The target was a Trm112p-like protein from Sar; the sequence shown may be a single domain of it.

Target: MRLLTHNLLMCNRKQCTGGFPLRIVLDTDIDKDAQSVEESEFRPEFIQHLLPKLDWEALYKTAQELNLSPGVPPSYSEEDKKDENFLRAVHDVVMDVHILEGKLVCPNCNREYPVSKGIPNMLLTNDEV

Starting binder: PPFFSRNRKAQRILQPALSKLDALFFFLAEEGGEEAEKILEELTEEEQEAFLEFFEEFLDFLQ

Every structure and every binding outcome described here was computed, and however plausible, none has been measured.

## P2H + E31G

With P2H + E31G taken on, the binder's engagement with the target was predicted to be enhanced, by a plain margin. Binder P2, in helix 1, had packed against target F20; H2 lay against target D55 instead. Binder E31, in the loop after helix 2, had formed a salt bridge with target R43, and G31 hardly reached that residue. Histidine is polar and can carry a positive charge, so an acidic neighbor may have suited it. The two mutations were never separated, so neither can be credited alone. Both were carried into the new parent sequence.

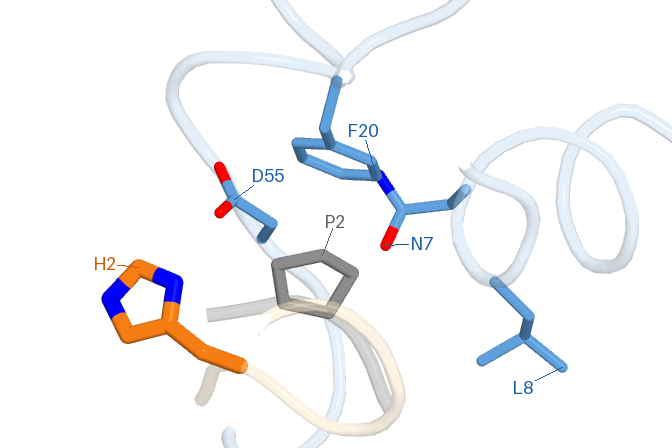
P2H in close-up, with the old side chain in gray, the new one in orange and target residues N7, L8, F20 and D55 in blue. Throughout, dashed lines are the polar contacts of just the one model drawn; the text counts only contacts that most of the models share.

## E30A + F61K

As long as E30A + F61K was included, the binder was expected to underperform the parent sequence by a wide margin. In the parent, the side chain of binder E30 (helix 2) hydrogen-bonded to the backbone of target E41, despite the like charge nearby. Binder F61, in helix 4, packed against target R43, E45, F46 and H49. The model gave no dependable placement for the variant, so its new contacts cannot be read. The pair removed a polar link and a large aromatic surface together, and either loss could have mattered. The parent sequence stayed as it was.

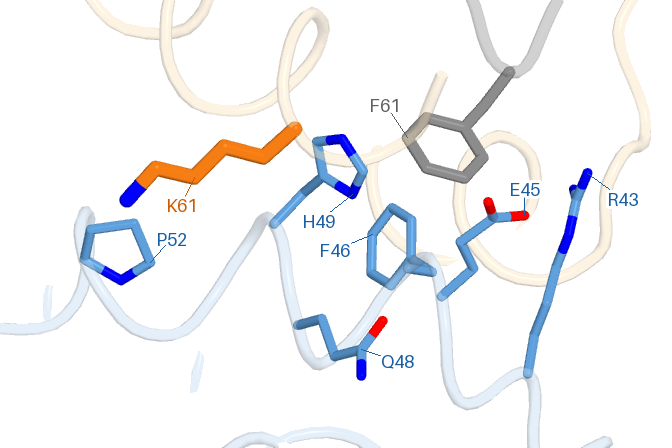
F61K laid onto the earlier design's pose, with target residues R43, E45, F46, Q48, H49 and P52.

## F58L

F58L was predicted to make the binder neither tighter nor looser than the parent sequence. Binder F58, in helix 4, had packed against target F46, H49, L50 and K53; L58 kept only F46 and H49. Elsewhere, binder F4 gained packing on target L9 and binder F54 on target K53, while binder F61 lost its contact with target R43. Leucine is smaller than phenylalanine but still hydrophobic, which probably let it hold the core of the contact. The mutation was not carried forward.

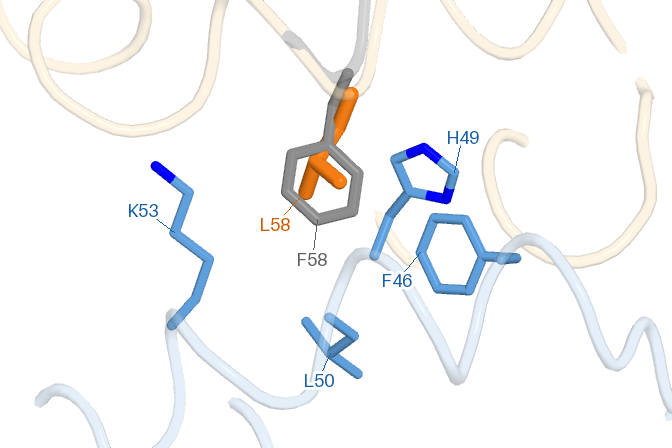
F58L in close-up, with target residues F46, H49, L50 and K53.

## F54M

The F54M variant's affinity was predicted to rise plainly above that of the parent sequence. Binder residue 54, in helix 4, touched the target through its backbone, which hydrogen-bonded to target K53 both before and after the change. Elsewhere, the side chain of binder Q15 gained hydrogen bonds to target N12 and to the backbone of target M10, while binder Q11 lost its bond to that same backbone. The new side chain made no listed contact of its own, so the contacts do not explain the gain. M54 joined the parent sequence.

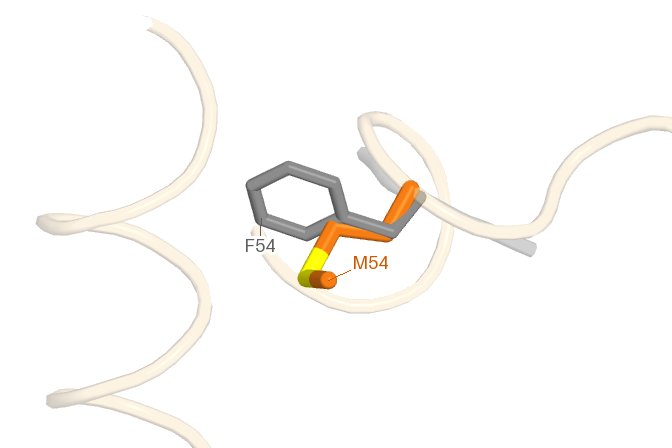
F54M in close-up, with no target residue near enough to be drawn.

## E30L

Binding to the target was what was examined for the E30L variant, and the predicted result was a plain loss relative to the parent sequence. The side chain of binder E30, in helix 2, had hydrogen-bonded to the backbone of target E41 and packed against that residue. L30 made only slight contact with target E41 and R43. Leucine's side chain cannot form hydrogen bonds, so losing the polar link is a likely reason, even though the substitution also removed a like charge. E30 was retained.

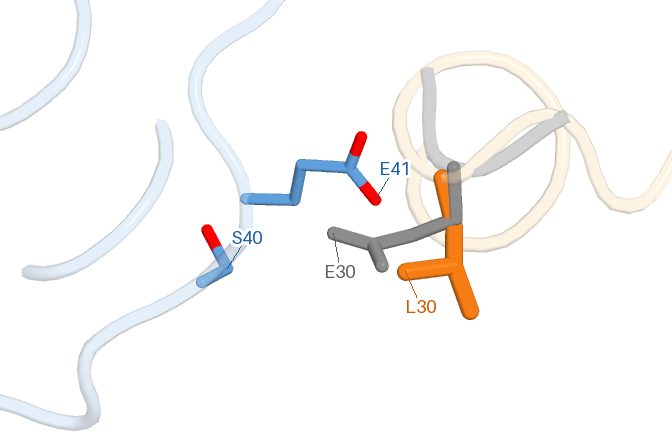
E30L in close-up, with target residues S40 and E41.

## A29Q

With A29Q taken on, the binder's engagement with the target was predicted to be impaired. Binder A29, in helix 2, had packed against target F46. Q29 kept that contact and added more: hydrogen bonds to target S40 and H91 and to the backbone of target E41, and packing on target M95. Yet the whole binder shifted on the target, and the side chain of binder Q15 lost its hydrogen bonds to target N12 and the backbone of target M10. The larger side chain may have cost more through that shift than its new bonds returned. A29 stayed.

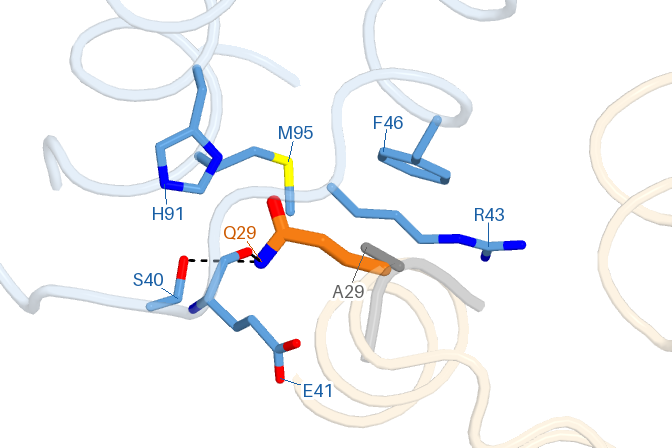
A29Q in close-up, with target residues S40, E41, R43, F46, H91 and M95.

## D22L

As long as D22L was included, the binder was expected to fall far short of the parent sequence. Binder D22, in helix 2, had formed a salt bridge with target R2 and a hydrogen bond to target T5. No trustworthy arrangement emerged for the variant, so what L22 touched is unknown. Leucine has neither the negative charge to pair with an arginine nor a polar group to offer a threonine, which probably accounts for the loss. D22 was kept.

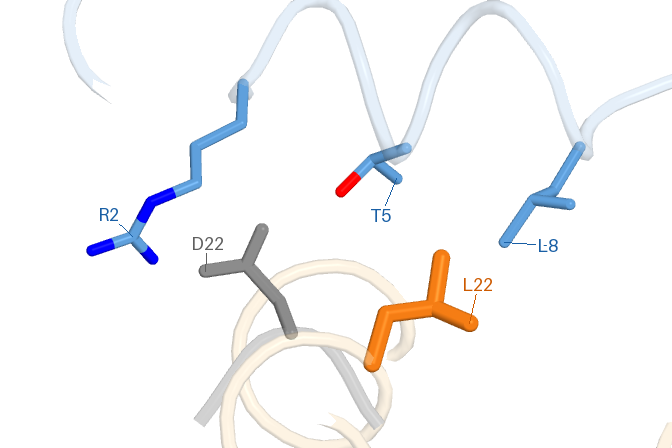
D22L in close-up, with target residues R2, T5 and L8.

## Q15I

Q15I was predicted to make the binder neither tighter nor looser than the parent sequence. The side chain of binder Q15, in helix 1, had hydrogen-bonded to target N12 and to the backbone of target M10, and had packed against target L9. I15 gave up those bonds and packed against target N12, M122 and L123. Binder H2 also gained hydrogen bonds to the backbone of target N7 and L8. With target M122 and L123 nearby, hydrophobic packing may have offset the lost polar contacts. The parent sequence was unchanged.

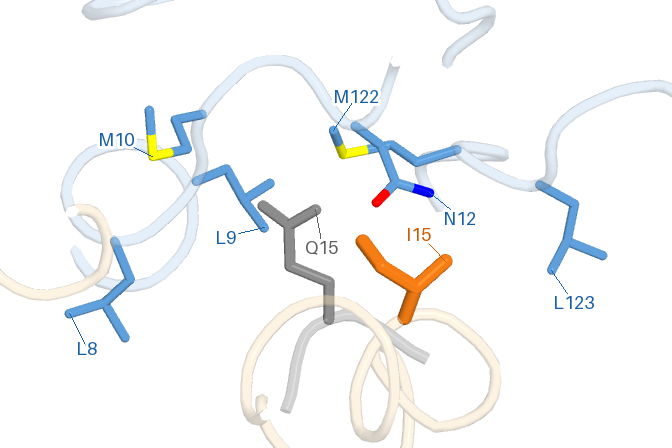
Q15I in close-up, with target residues L8, L9, M10, N12, M122 and L123.

## A29G + M54L

The affinity of the A29G + M54L variant was predicted to stay level with that of the parent sequence. Binder G29 made only faint contact with target E41, R43 and F46, where A29 had packed against F46. Binder L54 kept the backbone hydrogen bond to target K53. Binder L28 gained packing on target F46, which may have covered for the lighter touch of glycine next door. Because the mutations came together, small opposing effects could be hidden. Neither was carried forward.

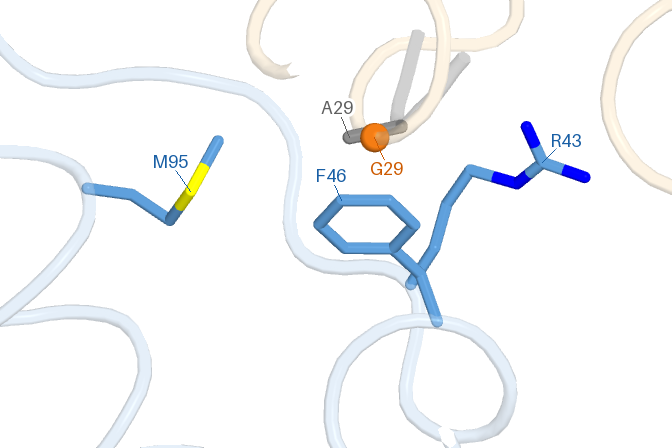
A29G in close-up, with target residues R43, F46 and M95.

## L28F + A29L

Binding to the target was what was examined for the L28F + A29L variant, and the predicted result was a large loss relative to the parent sequence. In helix 2, the backbone of binder L28 had hydrogen-bonded to target R43, and binder A29 had packed against target F46. The variant's placement was too uncertain to show what replaced these contacts. Both mutations added bulk at neighboring positions, and crowding is a plausible cause, though the blame cannot be divided between them. L28 and A29 remained.

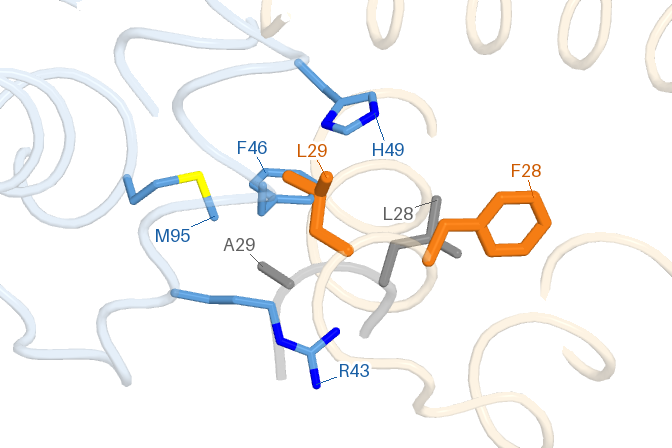
A29L and L28F laid onto the earlier design's pose, with target residues R43, F46, H49 and M95.

## E57W

With E57W taken on, the binder's engagement with the target was predicted to be impaired. Binder E57, in helix 4, had formed a salt bridge with target K53. W57 packed against target K53 and L50 instead. Elsewhere, binder Q15 lost its hydrogen bonds to target N12 and the backbone of target M10, while binder Q11 gained one to the latter. Tryptophan brought a broad surface but no negative charge, and packing probably did not make up for the lost ionic pair. E57 was retained.

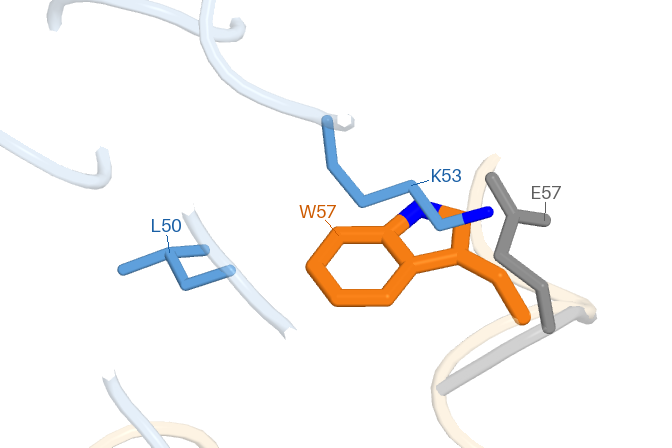
E57W, with the old binder laid onto the new pose, and target residues L50 and K53.

## F55M

As long as F55M was included, the binder was expected to underperform the parent sequence. Binder F55, in helix 4, had packed against target L8 and K53; M55 kept only L8. The pose shifted, binder R6 picked up hydrogen bonds to target N7, and binder Q15 lost its hydrogen bonds to target N12 and the backbone of target M10. Methionine is hydrophobic but lacks the flat aromatic ring, which may be why the contact with K53 was lost. F55 stayed in the parent sequence.

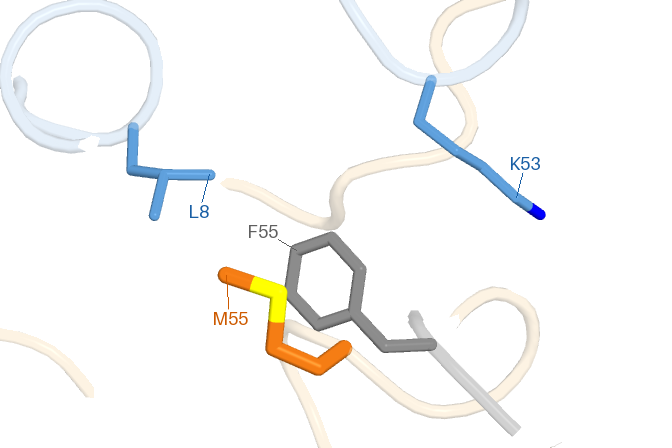
F55M in close-up, with target residues L8 and K53.

## L18A

L18A was predicted to make the binder much tighter than the parent sequence. Binder L18, in helix 2, had packed against target T5 and L9, whereas A18 only grazed T5, L9 and P120. Elsewhere, binder R12 gained packing on target N12 and binder Q15 on target M122, though Q15 lost its hydrogen bond to N12. A large gain from a smaller side chain with weaker contacts of its own is not explained by this picture. The mutation was carried forward.

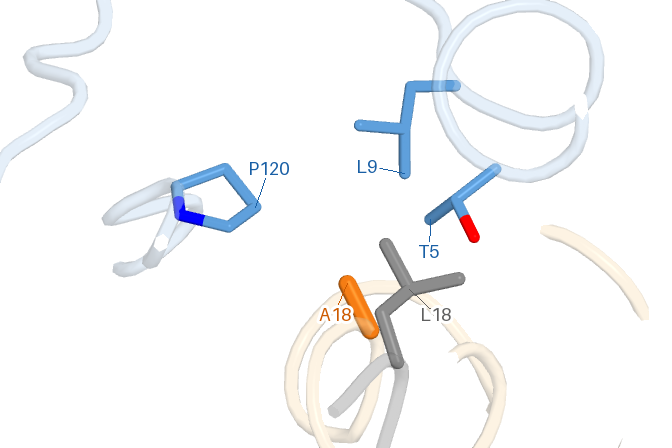
L18A in close-up, with target residues T5, L9 and P120.

## Q15N

The Q15N variant's affinity was predicted to stay level with that of the parent sequence. Binder N15, in helix 1, kept the packing of Q15 on target L9, M10 and M122 and its side-chain hydrogen bond to the backbone of M10. It also packed against and hydrogen-bonded to target N12. Asparagine carries the same amide group on a shorter side chain, so similar behavior is unsurprising. The parent sequence kept Q15.

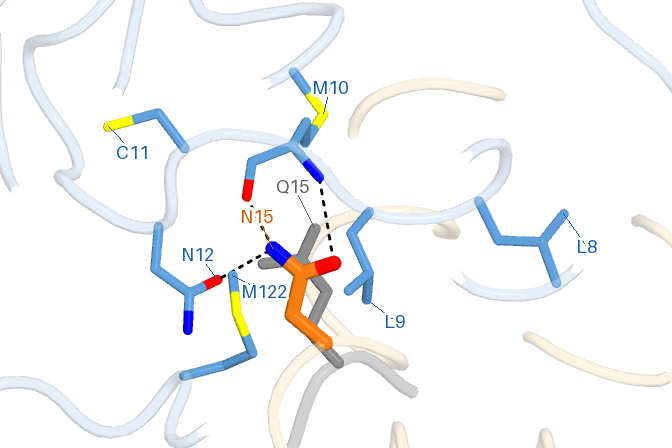
Q15N in close-up, with target residues L8, L9, M10, C11, N12 and M122.

## A29V + F58A

Binding to the target was what was examined for the A29V + F58A variant, and the predicted result was a loss relative to the parent sequence. Binder V29, in helix 2, kept packing on target F46, added target M95, and gained a backbone hydrogen bond to target R43. Binder A58, in helix 4, kept target F46 and H49 but lost L50 and K53. The pose shifted as well. Alanine offers far less hydrophobic surface than phenylalanine, a possible cause, but valine's share is unresolved. Neither mutation was kept.

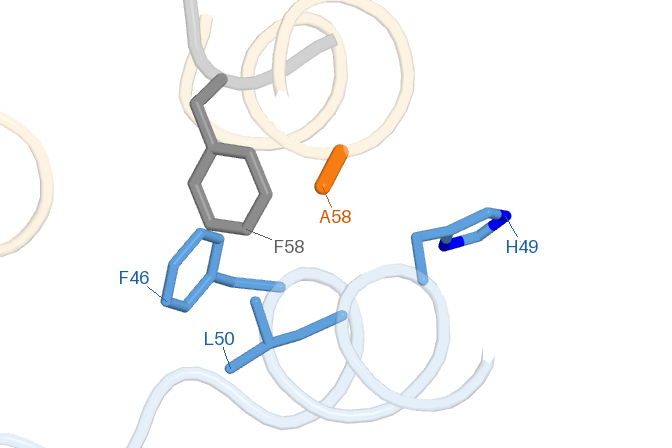
F58A, with the old binder laid onto the new pose, and target residues F46, H49 and L50.

## F26T

With F26T taken on, the binder's engagement with the target was predicted to be preserved. Binder F26, in helix 2, had packed against target R2 and S40. T26 still packed against R2 and added a hydrogen bond to it, but lost S40. Threonine's polar group may have repaid the lost aromatic surface. F26 remained in the parent sequence.

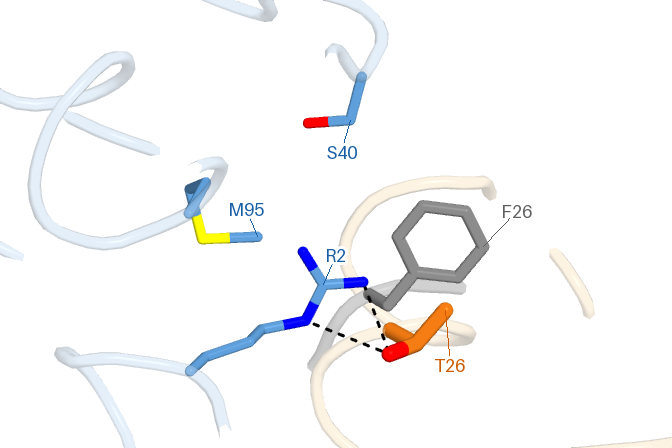
F26T in close-up, with target residues R2, S40 and M95.

## F25I + F58I

As long as F25I + F58I was included, the binder was expected to underperform the parent sequence. Binder I25, in helix 2, kept target L4 but lost F46. Binder I58, in helix 4, kept all four of its partners: target F46, H49, L50 and K53. Nearby, the backbone of binder L28 lost its hydrogen bond to target R43, and the side chain of binder E30 lost its bond to the backbone of target E41. Those losses may have contributed, but the two mutations cannot be told apart. Both phenylalanines stayed.

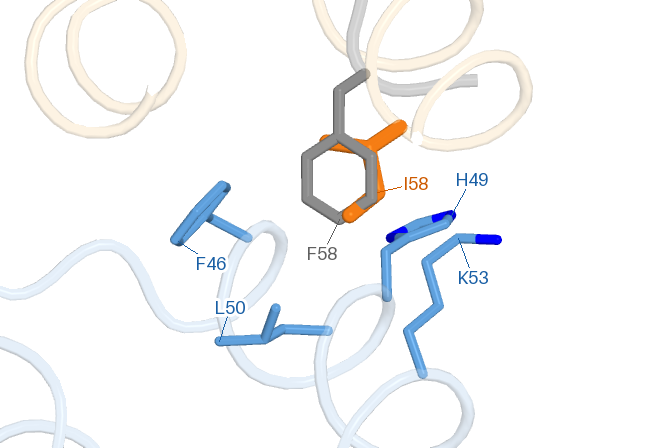
F58I in close-up, with target residues F46, H49, L50 and K53.

## E57Q

E57Q was predicted to make the binder much looser than the parent sequence. Binder E57, in helix 4, had packed against target H49 and formed a salt bridge with target K53; Q57 scarcely met either. Glutamine is close to glutamate in size but uncharged, so the missing negative charge is the likeliest reason. E57 was kept.

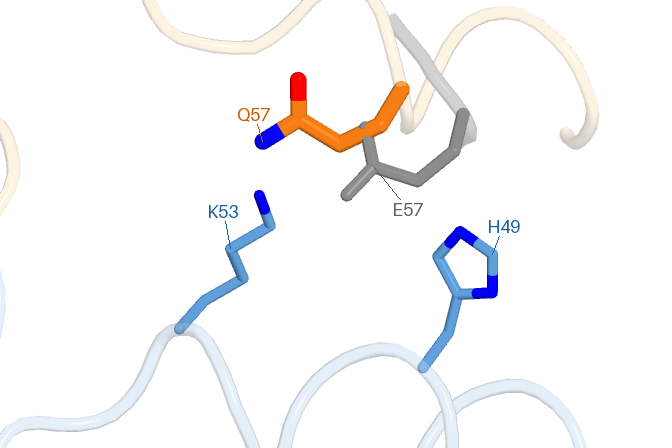
E57Q in close-up, with target residues H49 and K53.

## What this target wants

The best design overall was the parent sequence carrying P2H, E31G, F54M and L18A, predicted to bind far better than the starting binder.

Final binder: PHFFSRNRKAQRILQPAASKLDALFFFLAEGGGEEAEKILEELTEEEQEAFLEMFEEFLDFLQ

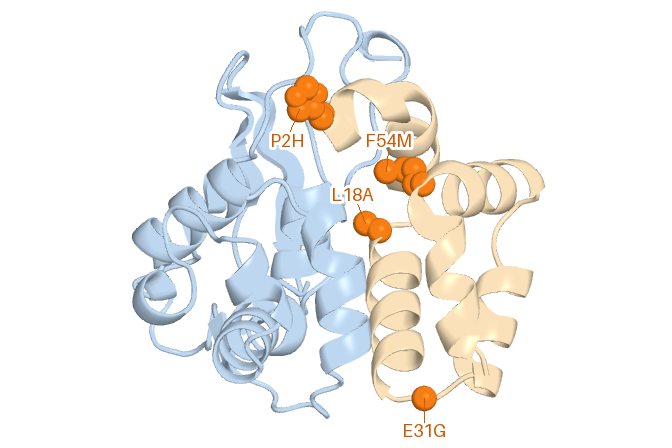
The whole final complex, with the target in pale blue, the binder in pale orange and the side chains that differ from the start as orange spheres.

The predictions favor negative charge on the binder at two places: D22, facing target R2 and T5, and E57, facing target K53. At position 57, neither a broad aromatic nor a neutral side chain of similar size sufficed. E30 is also best kept, for its hydrogen bond to the backbone of target E41.

Around target F46, the predictions favor a small residue at 29: glutamine was worse, and valine and leucine appeared only in losing pairs. Position 58 tolerated leucine, while alanine and isoleucine were tested only in weaker pairs. F55 is better left aromatic than changed to methionine. F25, L28 and F61 are prudent to keep, though their changes were never tested alone.

Positions 15 and 26 accepted both polar and hydrophobic side chains. Alanine at 18 and methionine at 54 were favored without a clear explanation from contacts, and the gain from H2 with G31 belongs to the pair. The main things to avoid are removing the acids that face target R2 and K53, and adding bulk beside target F46.